Scientist: The target is an antitoxin from Bacteroidota, with this sequence: MNWQEYIDSNPEIMYGKPVLKGTRIPVDLIIEKLSLGETIEELLAAYPTISRDKILACLAYATAITVSD

The starting nanobody is: QVQLQESGGGLVQAGGSLRLSCAASGNLSGEILMGWYRQAPGKERELVAGIGPYGTAIYADSVKGRFTISRDNAKNTVYLQMNSLKPEDTAVYYCAVLLYLRDEGVTLRHYWGQGTQVTVSS

This is the structural model for those sequences.
């Protein structure tokens, strides 16, 4: 999974916070909802502008920012 | 506190298979992913595969189609089935769990196992 295809980190959008491309949905919002037990199916129903690949990209992003030096 | 016990590494010829196991214990509240990372000499540690508590899996492109991650929630254990192994898969494989924590400004944290060596000979 190449998460960079799905996530936008523009300083002029949301103060540089990562968002899912084509949306204003913060990546950390998706990560938080997953941590609280929401399933991918529930997230897709709640956010019709996102896709499964965008949610998977949030997970890949989370691993990259906590492992990389 | 989270503790990880991994097993299943070893030496195998190219084209062969290995199965890794990782059992987690302790407080897993906030878990978003559990899985394996690997680190070859002189390289950075990289995600190999991860699986969420409800079965959502992600894979590195280099292993997709050859490796399968699965989980047994009753045992808090994840498994990595590694097929069609190549010499470039040689690395120390670390089990890890990623937690989302809303305490005192720290939001994401990995906990790591001790690592198990996987060696694929040509």

Colleague: Every structure and binding outcome discussed here is computed rather than measured.

Scientist: Numbering straight along each chain, what does I58V/L98T do to the nanobody?

Colleague: Predicted affinity falls sharply, so the starting design stays. Binder I58, in CDR2, rests against target L56, L59 and A60, while L98 in CDR3 meets target A62, T63 and T66. The mutant cannot be placed reliably. Shortening both side chains, and making one polar, probably leaves this largely nonpolar helical surface poorly covered.

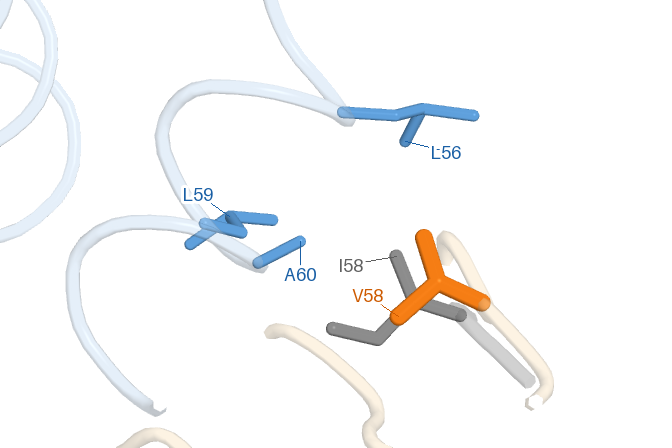
I58V overlaid on the earlier pose near target L56, L59 and A60, with the old side chain gray, the new one orange and target residues blue. In every panel, a dashed line is a polar contact in that particular model; the text goes by what most predictions agree on, which may be fewer bonds.

Scientist: What about I32V/Y54T?

Colleague: Computed binding goes up, and this becomes the current lead. In CDR1, I32 touches target I31, L34, S35 and L59; valine keeps only I31 and S35. In CDR2, threonine keeps the tyrosine's contact with target T39 but loses G37. Binder L108 also leaves target I65. Lost contacts do not explain a gain, though smaller side chains may let the loops settle more easily.

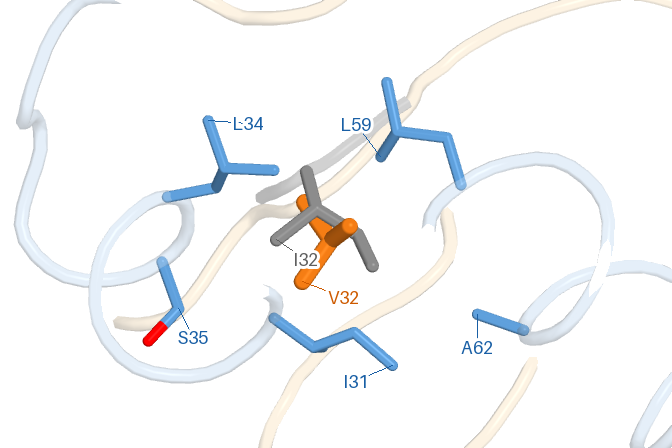
I32V beside target I31, L34, S35 and L59.

Scientist: And adding G30N/I58L to that?

Colleague: It is expected to hurt badly. Binder G30 only grazes target S35, whereas I58 lies against target L56 and L59. No dependable pose emerges. Leucine's different branching may fit poorly in this design, but the two changes are not separated.

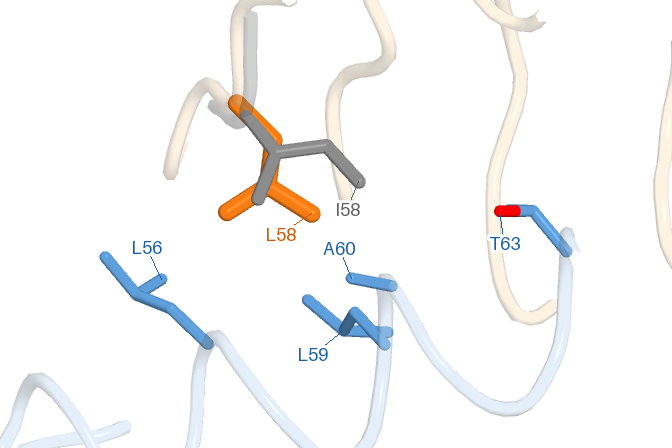
I58L overlaid on the earlier pose, near target L56, L59, A60 and T63.

Scientist: How does L33R/T56L/L98F fare?

Colleague: Computed binding drops steeply. In the current lead, L33 contacts target L59, T56 contacts target I40, and L98 covers target A62, T63 and T66. The mutant's placement is uncertain, but a charge beside a leucine, or a bulky ring against the helix, could each be costly.

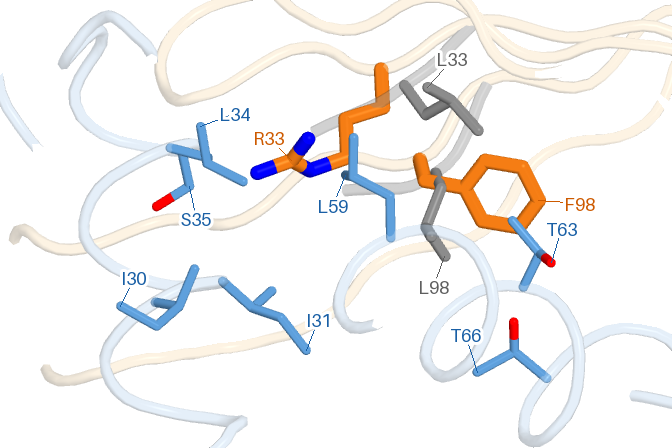
L98F and L33R overlaid on the earlier pose, with target I31, L34, L59, T63 and T66.

Scientist: What happens with L33Y/A57V/R102Y?

Colleague: Predicted affinity falls a long way, with no trustworthy pose. Binder R102 forms a salt bridge with target E32, hydrogen bonds to S35 and touches L36; tyrosine cannot supply that charge. A ring replacing binder L33 might also crowd target L59. Binder A57 has little contact to lose, just skimming target L56.

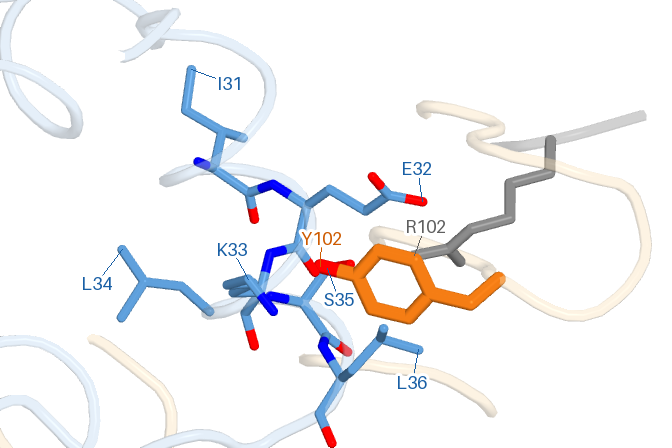
R102Y overlaid on the earlier pose, near target E32, S35 and L36.

Scientist: And I58L/H110Q?

Colleague: That pair is expected to reduce affinity greatly. Binder L58 retains target L56 and L59 and adds I40. Binder Q110 still hydrogen bonds to target T66, trading the histidine's bond to its backbone for one to target T63. These contacts look reasonable and do not account for the drop.

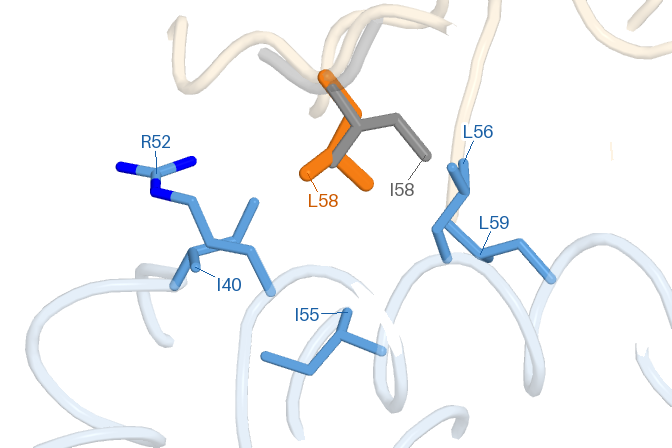
I58L near target I40, L56 and L59, with the old binder overlaid on the new pose.

Scientist: What does E31N/V32R/Y100K do?

Colleague: Computed binding goes far down, and the mutant has no clear placement. Binder E31 is peripheral, but V32 and Y100 both lean on target I31 and S35, with Y100 also against target E32. Long, charged side chains probably cover that isoleucine less well than a valine and an aromatic ring.

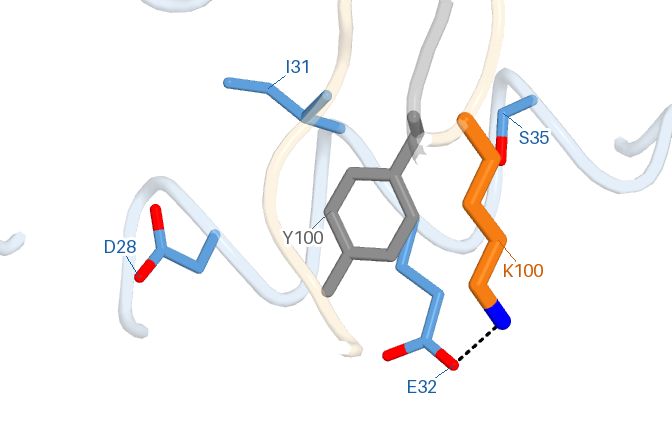
Y100K with target D28, I31, E32 and S35.

Scientist: How about E31L/Y59R/L108W?

Colleague: Predicted affinity falls heavily. Binder L108 sits against target I31, A62 and T66. Tryptophan leaves T66 and reaches target V27, D28, Y61 and V67, while binder R59 gains a backbone hydrogen bond with target R52 and L31 stays marginal. The pose shifts, adding some CDR1 and CDR2 contacts but separating binder L33, Y37 and L47 from target L59, V67 and T63, respectively. The large ring may win its contacts at the expense of the overall fit.

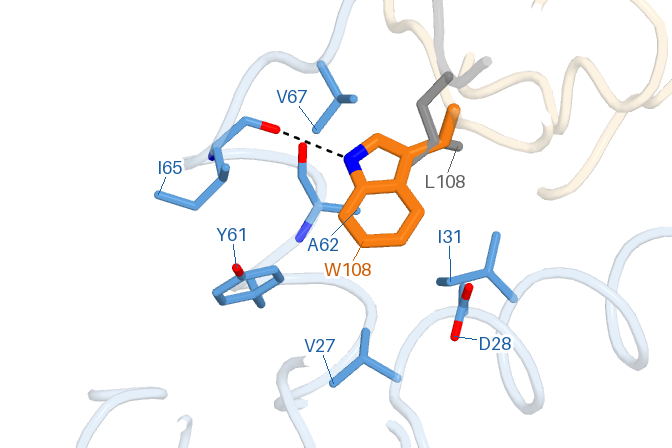
L108W among target V27, D28, I31, Y61, A62 and V67.

Scientist: And E31V/P53S?

Colleague: It is expected to hurt considerably. Binder V31, like the glutamate, only brushes target L34 and S35, and S53 comes faintly within reach of target L34 and G37. Binder T54 gains target G37 and Y100 gains a hydrogen bond to target D28, but W112 loses target V67. That loss may matter, though the contacts do not clearly explain so large a drop.

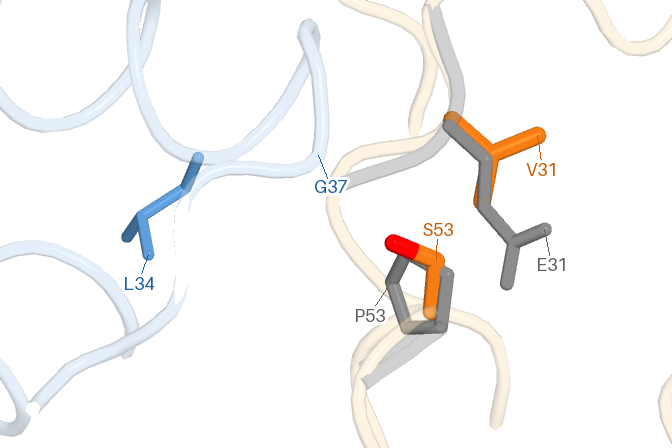
E31V and P53S near target L34 and G37.

Scientist: What comes of G30N/T56L?

Colleague: Computed binding goes down, so the current lead still carries only I32V/Y54T. Binder N30 grazes target S35, as glycine does. Leucine at binder position 56 exchanges target I40 for target L56 and L59, and binder T54 picks up target G37. The hydrophobic pairing looks suitable, leaving the decline unexplained.

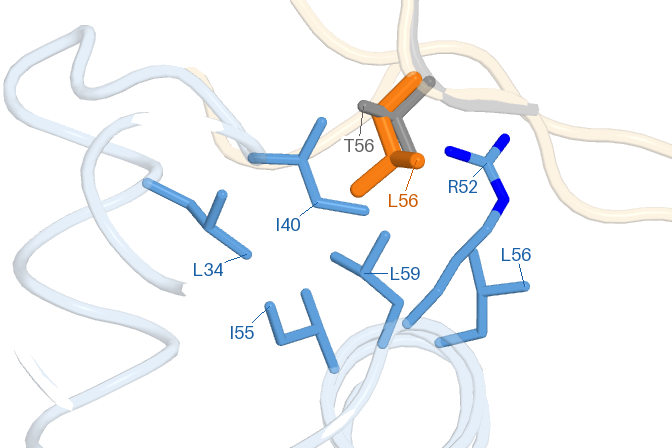
T56L with target I40, L56 and L59.

Scientist: What about L33Q/R102T/H110S?

Colleague: Predicted affinity drops sharply, and no reliable pose is found. Glutamine puts a polar group where binder L33 meets target L59. Threonine cannot replace the salt bridge to target E32, and serine may be too short for the histidine's hydrogen bonds to target T66. Any of these could contribute.

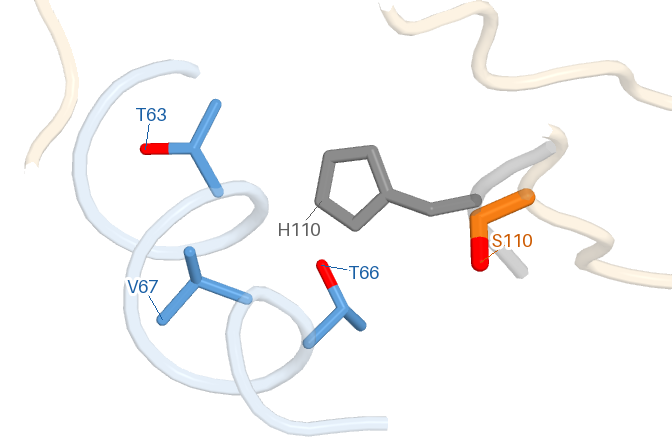
H110S overlaid on the earlier pose, near target T63, T66 and V67.

Scientist: And G30N/T56L/H110Q?

Colleague: Predicted affinity rises, making this the current lead. The new leucine again meets target L56 and L59, binder N30 skims target S35 and L36, and binder L108 regains target I65. Since G30N/T56L alone does worse, H110Q makes the difference in this combination. Yet Q110 gives up the hydrogen bonds to target T66 and scarcely reaches T66 or D69. Perhaps releasing them lets the binder seat better elsewhere, although the same change brings no rescue alongside I58L.

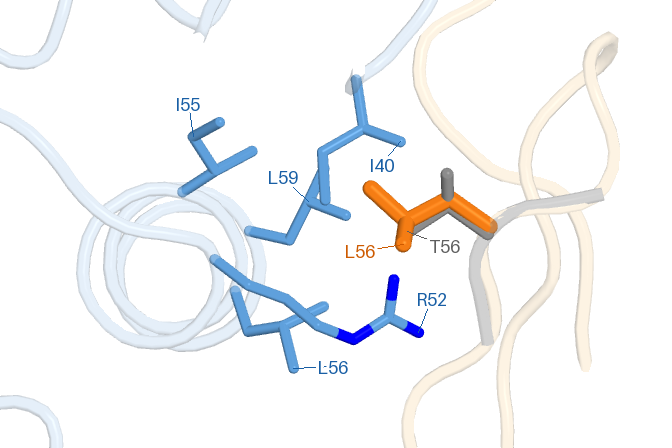
T56L among target I40, R52, I55, L56 and L59.

Scientist: From there, what does L56R/I58L do?

Colleague: It is expected to reduce affinity severely. Both original binder residues rest on target L56 and L59. The mutant's pose is unresolved, but arginine's charge is plausibly a poor match for that leucine patch, and I58L may add to the cost.

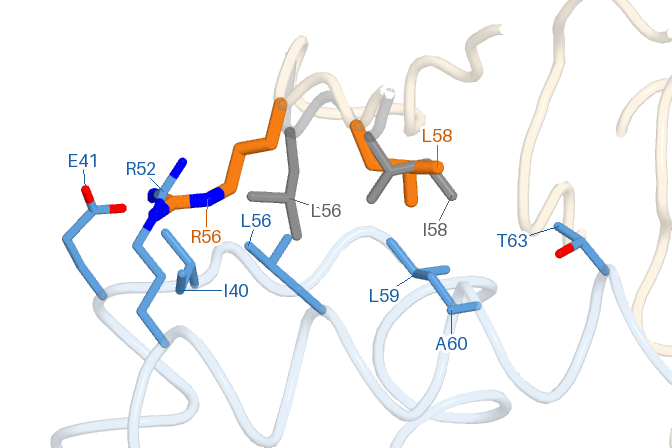
L56R and I58L overlaid on the earlier pose, with target I40, L56, L59 and A60.

Scientist: How does Y100W/R102Y/L108N turn out?

Colleague: Computed binding falls steeply, without a dependable pose. Binder Y100 hydrogen bonds to target D28 and lies across I31, E32 and S35; tryptophan is larger and lacks its hydroxyl. R102Y removes the charge paired with target E32, and L108N puts an amide where leucine covers target I31, A62, I65 and T66. Much of CDR3's complementarity probably goes at once.

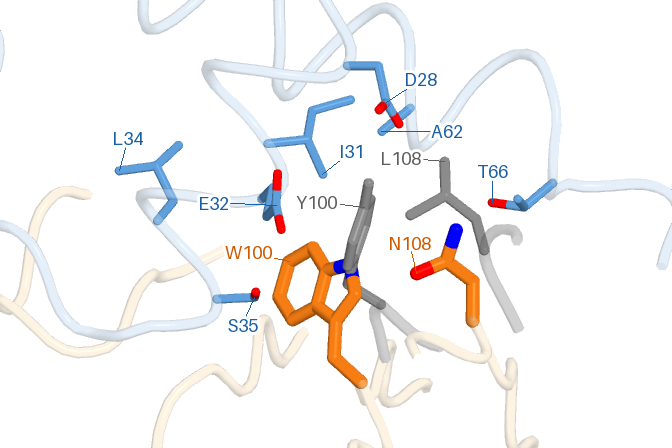
Y100W and L108N overlaid on the earlier pose, with target D28, I31, E32, A62 and T66.

Scientist: What about E31V/G52T/P53S?

Colleague: This is expected to enhance affinity, and it becomes the current lead. Binder G52 has no steady contact, whereas threonine reaches target L59. Binder V31 and S53 remain at the fringe near target L34. Binder L56 adds target I40, while V32 loses target S35. Given the poor showing of E31V/P53S, filling space with T52 is a plausible cause, but G30N/T56L/H110Q is now present too, so G52T is not isolated.

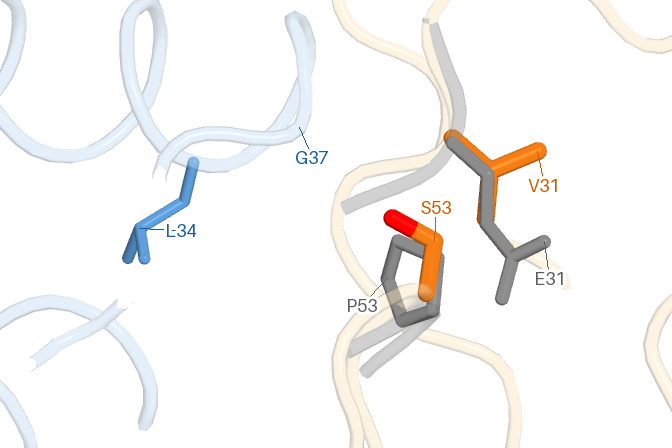
E31V and P53S beside target L34 and G37.

Scientist: And L33Q/T54D/Y100S?

Colleague: Predicted affinity falls greatly, and the mutant cannot be positioned with confidence. Binder L33 covers target L59, T54 lies on the target loop at G37 and T39, and Y100 spans target D28, I31, E32 and S35. Glutamine and serine likely sacrifice nonpolar contact, and aspartate may be repelled by nearby target E38.

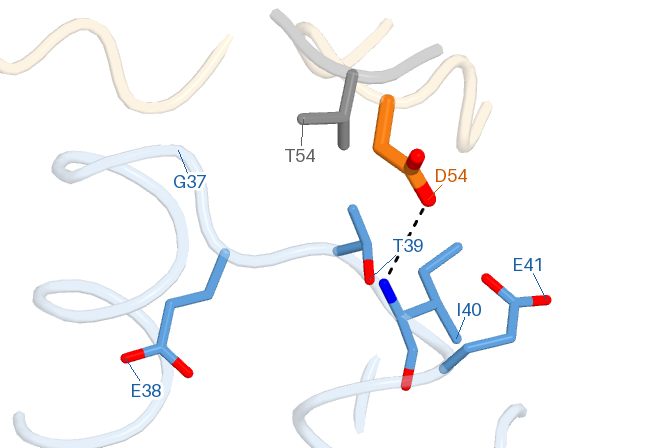
T54D near target G37, E38, T39 and E41.

Scientist: What does S29L/A57T/D103T do?

Colleague: Computed binding is about the same, and the current lead stays. Binder positions 29 and 103 make no lasting contact before or after, and position 57 only brushes target L56. They probably lie too far out to matter much.

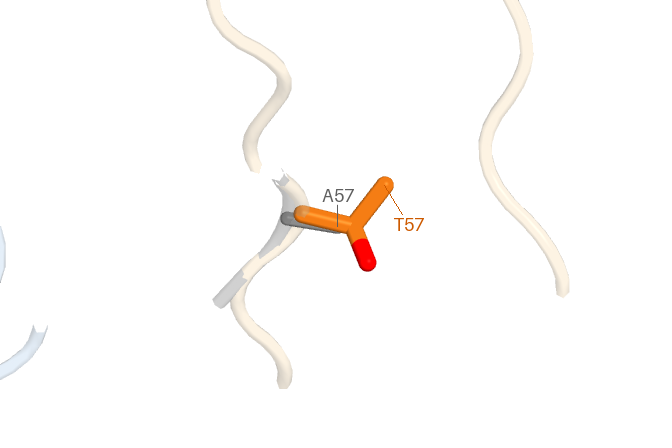
A57T, with no target residue close enough to be drawn.

Scientist: And A57T/I58L/L99R?

Colleague: Predicted affinity hardly moves, so these changes are not kept. Binder T57 stays marginal, and neither residue at 99 engages the target. Binder L58 holds target L56 and L59 and adds A60; binder V32 regains target S35, while binder L56 loses target I40. Leucine at 58 can therefore be tolerated, and the earlier losses may reflect its companions or the surrounding design.

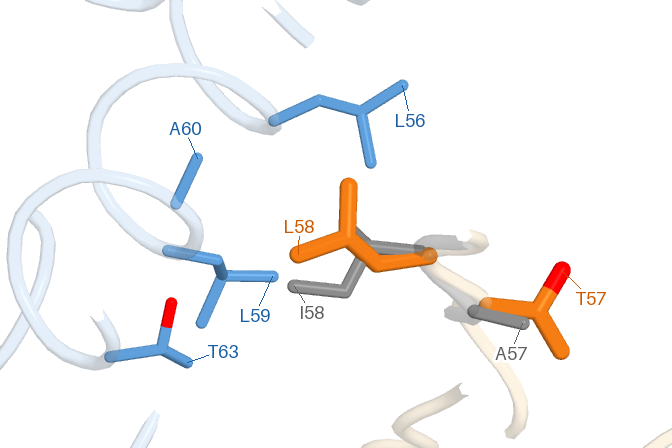
I58L and A57T with target L56, L59, A60 and T63.

Scientist: Which design comes out best overall?

Colleague: The one carrying G30N/E31V/I32V/G52T/P53S/Y54T/T56L/H110Q. Its predicted affinity is far above the start's, and its interface is modelled with confidence. Its sequence is: QVQLQESGGGLVQAGGSLRLSCAASGNLSNVVLMGWYRQAPGKERELVAGITSTGLAIYADSVKGRFTISRDNAKNTVYLQMNSLKPEDTAVYYCAVLLYLRDEGVTLRQYWGQGTQVTVSS

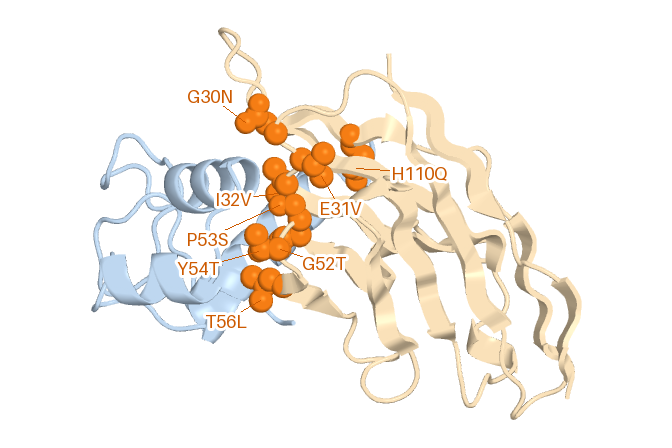
The whole final complex, with the target pale blue, the binder pale orange and side chains that differ from the start as orange spheres.

Scientist: So what does this target want from a binder?

Colleague: The predictions favor uncharged, moderately sized side chains over its nonpolar helical surface. Binder L33, T52, L56 and I58 gather around target L59, with the latter two also covering target L56. Binder L98 and L108 cover target A62 and T66, while framework L47 meets target T63, and Y37, R45 and W112 meet target V67. Small residues suit binder position 32, against target I31, and position 54, against target G37 and T39. In CDR3, the favored partners for target D28 and E32 are a hydrogen-bonding tyrosine at 100 and a positive arginine at 102.

The predictions disfavor mutants that put charge at binder positions 32, 33, 54 or 56, put large rings or polar groups at 33, 98 or 108, or replace Y100 or R102. These lessons come from combined changes, so each is best judged in context, and extra contacts alone do not assure higher predicted affinity.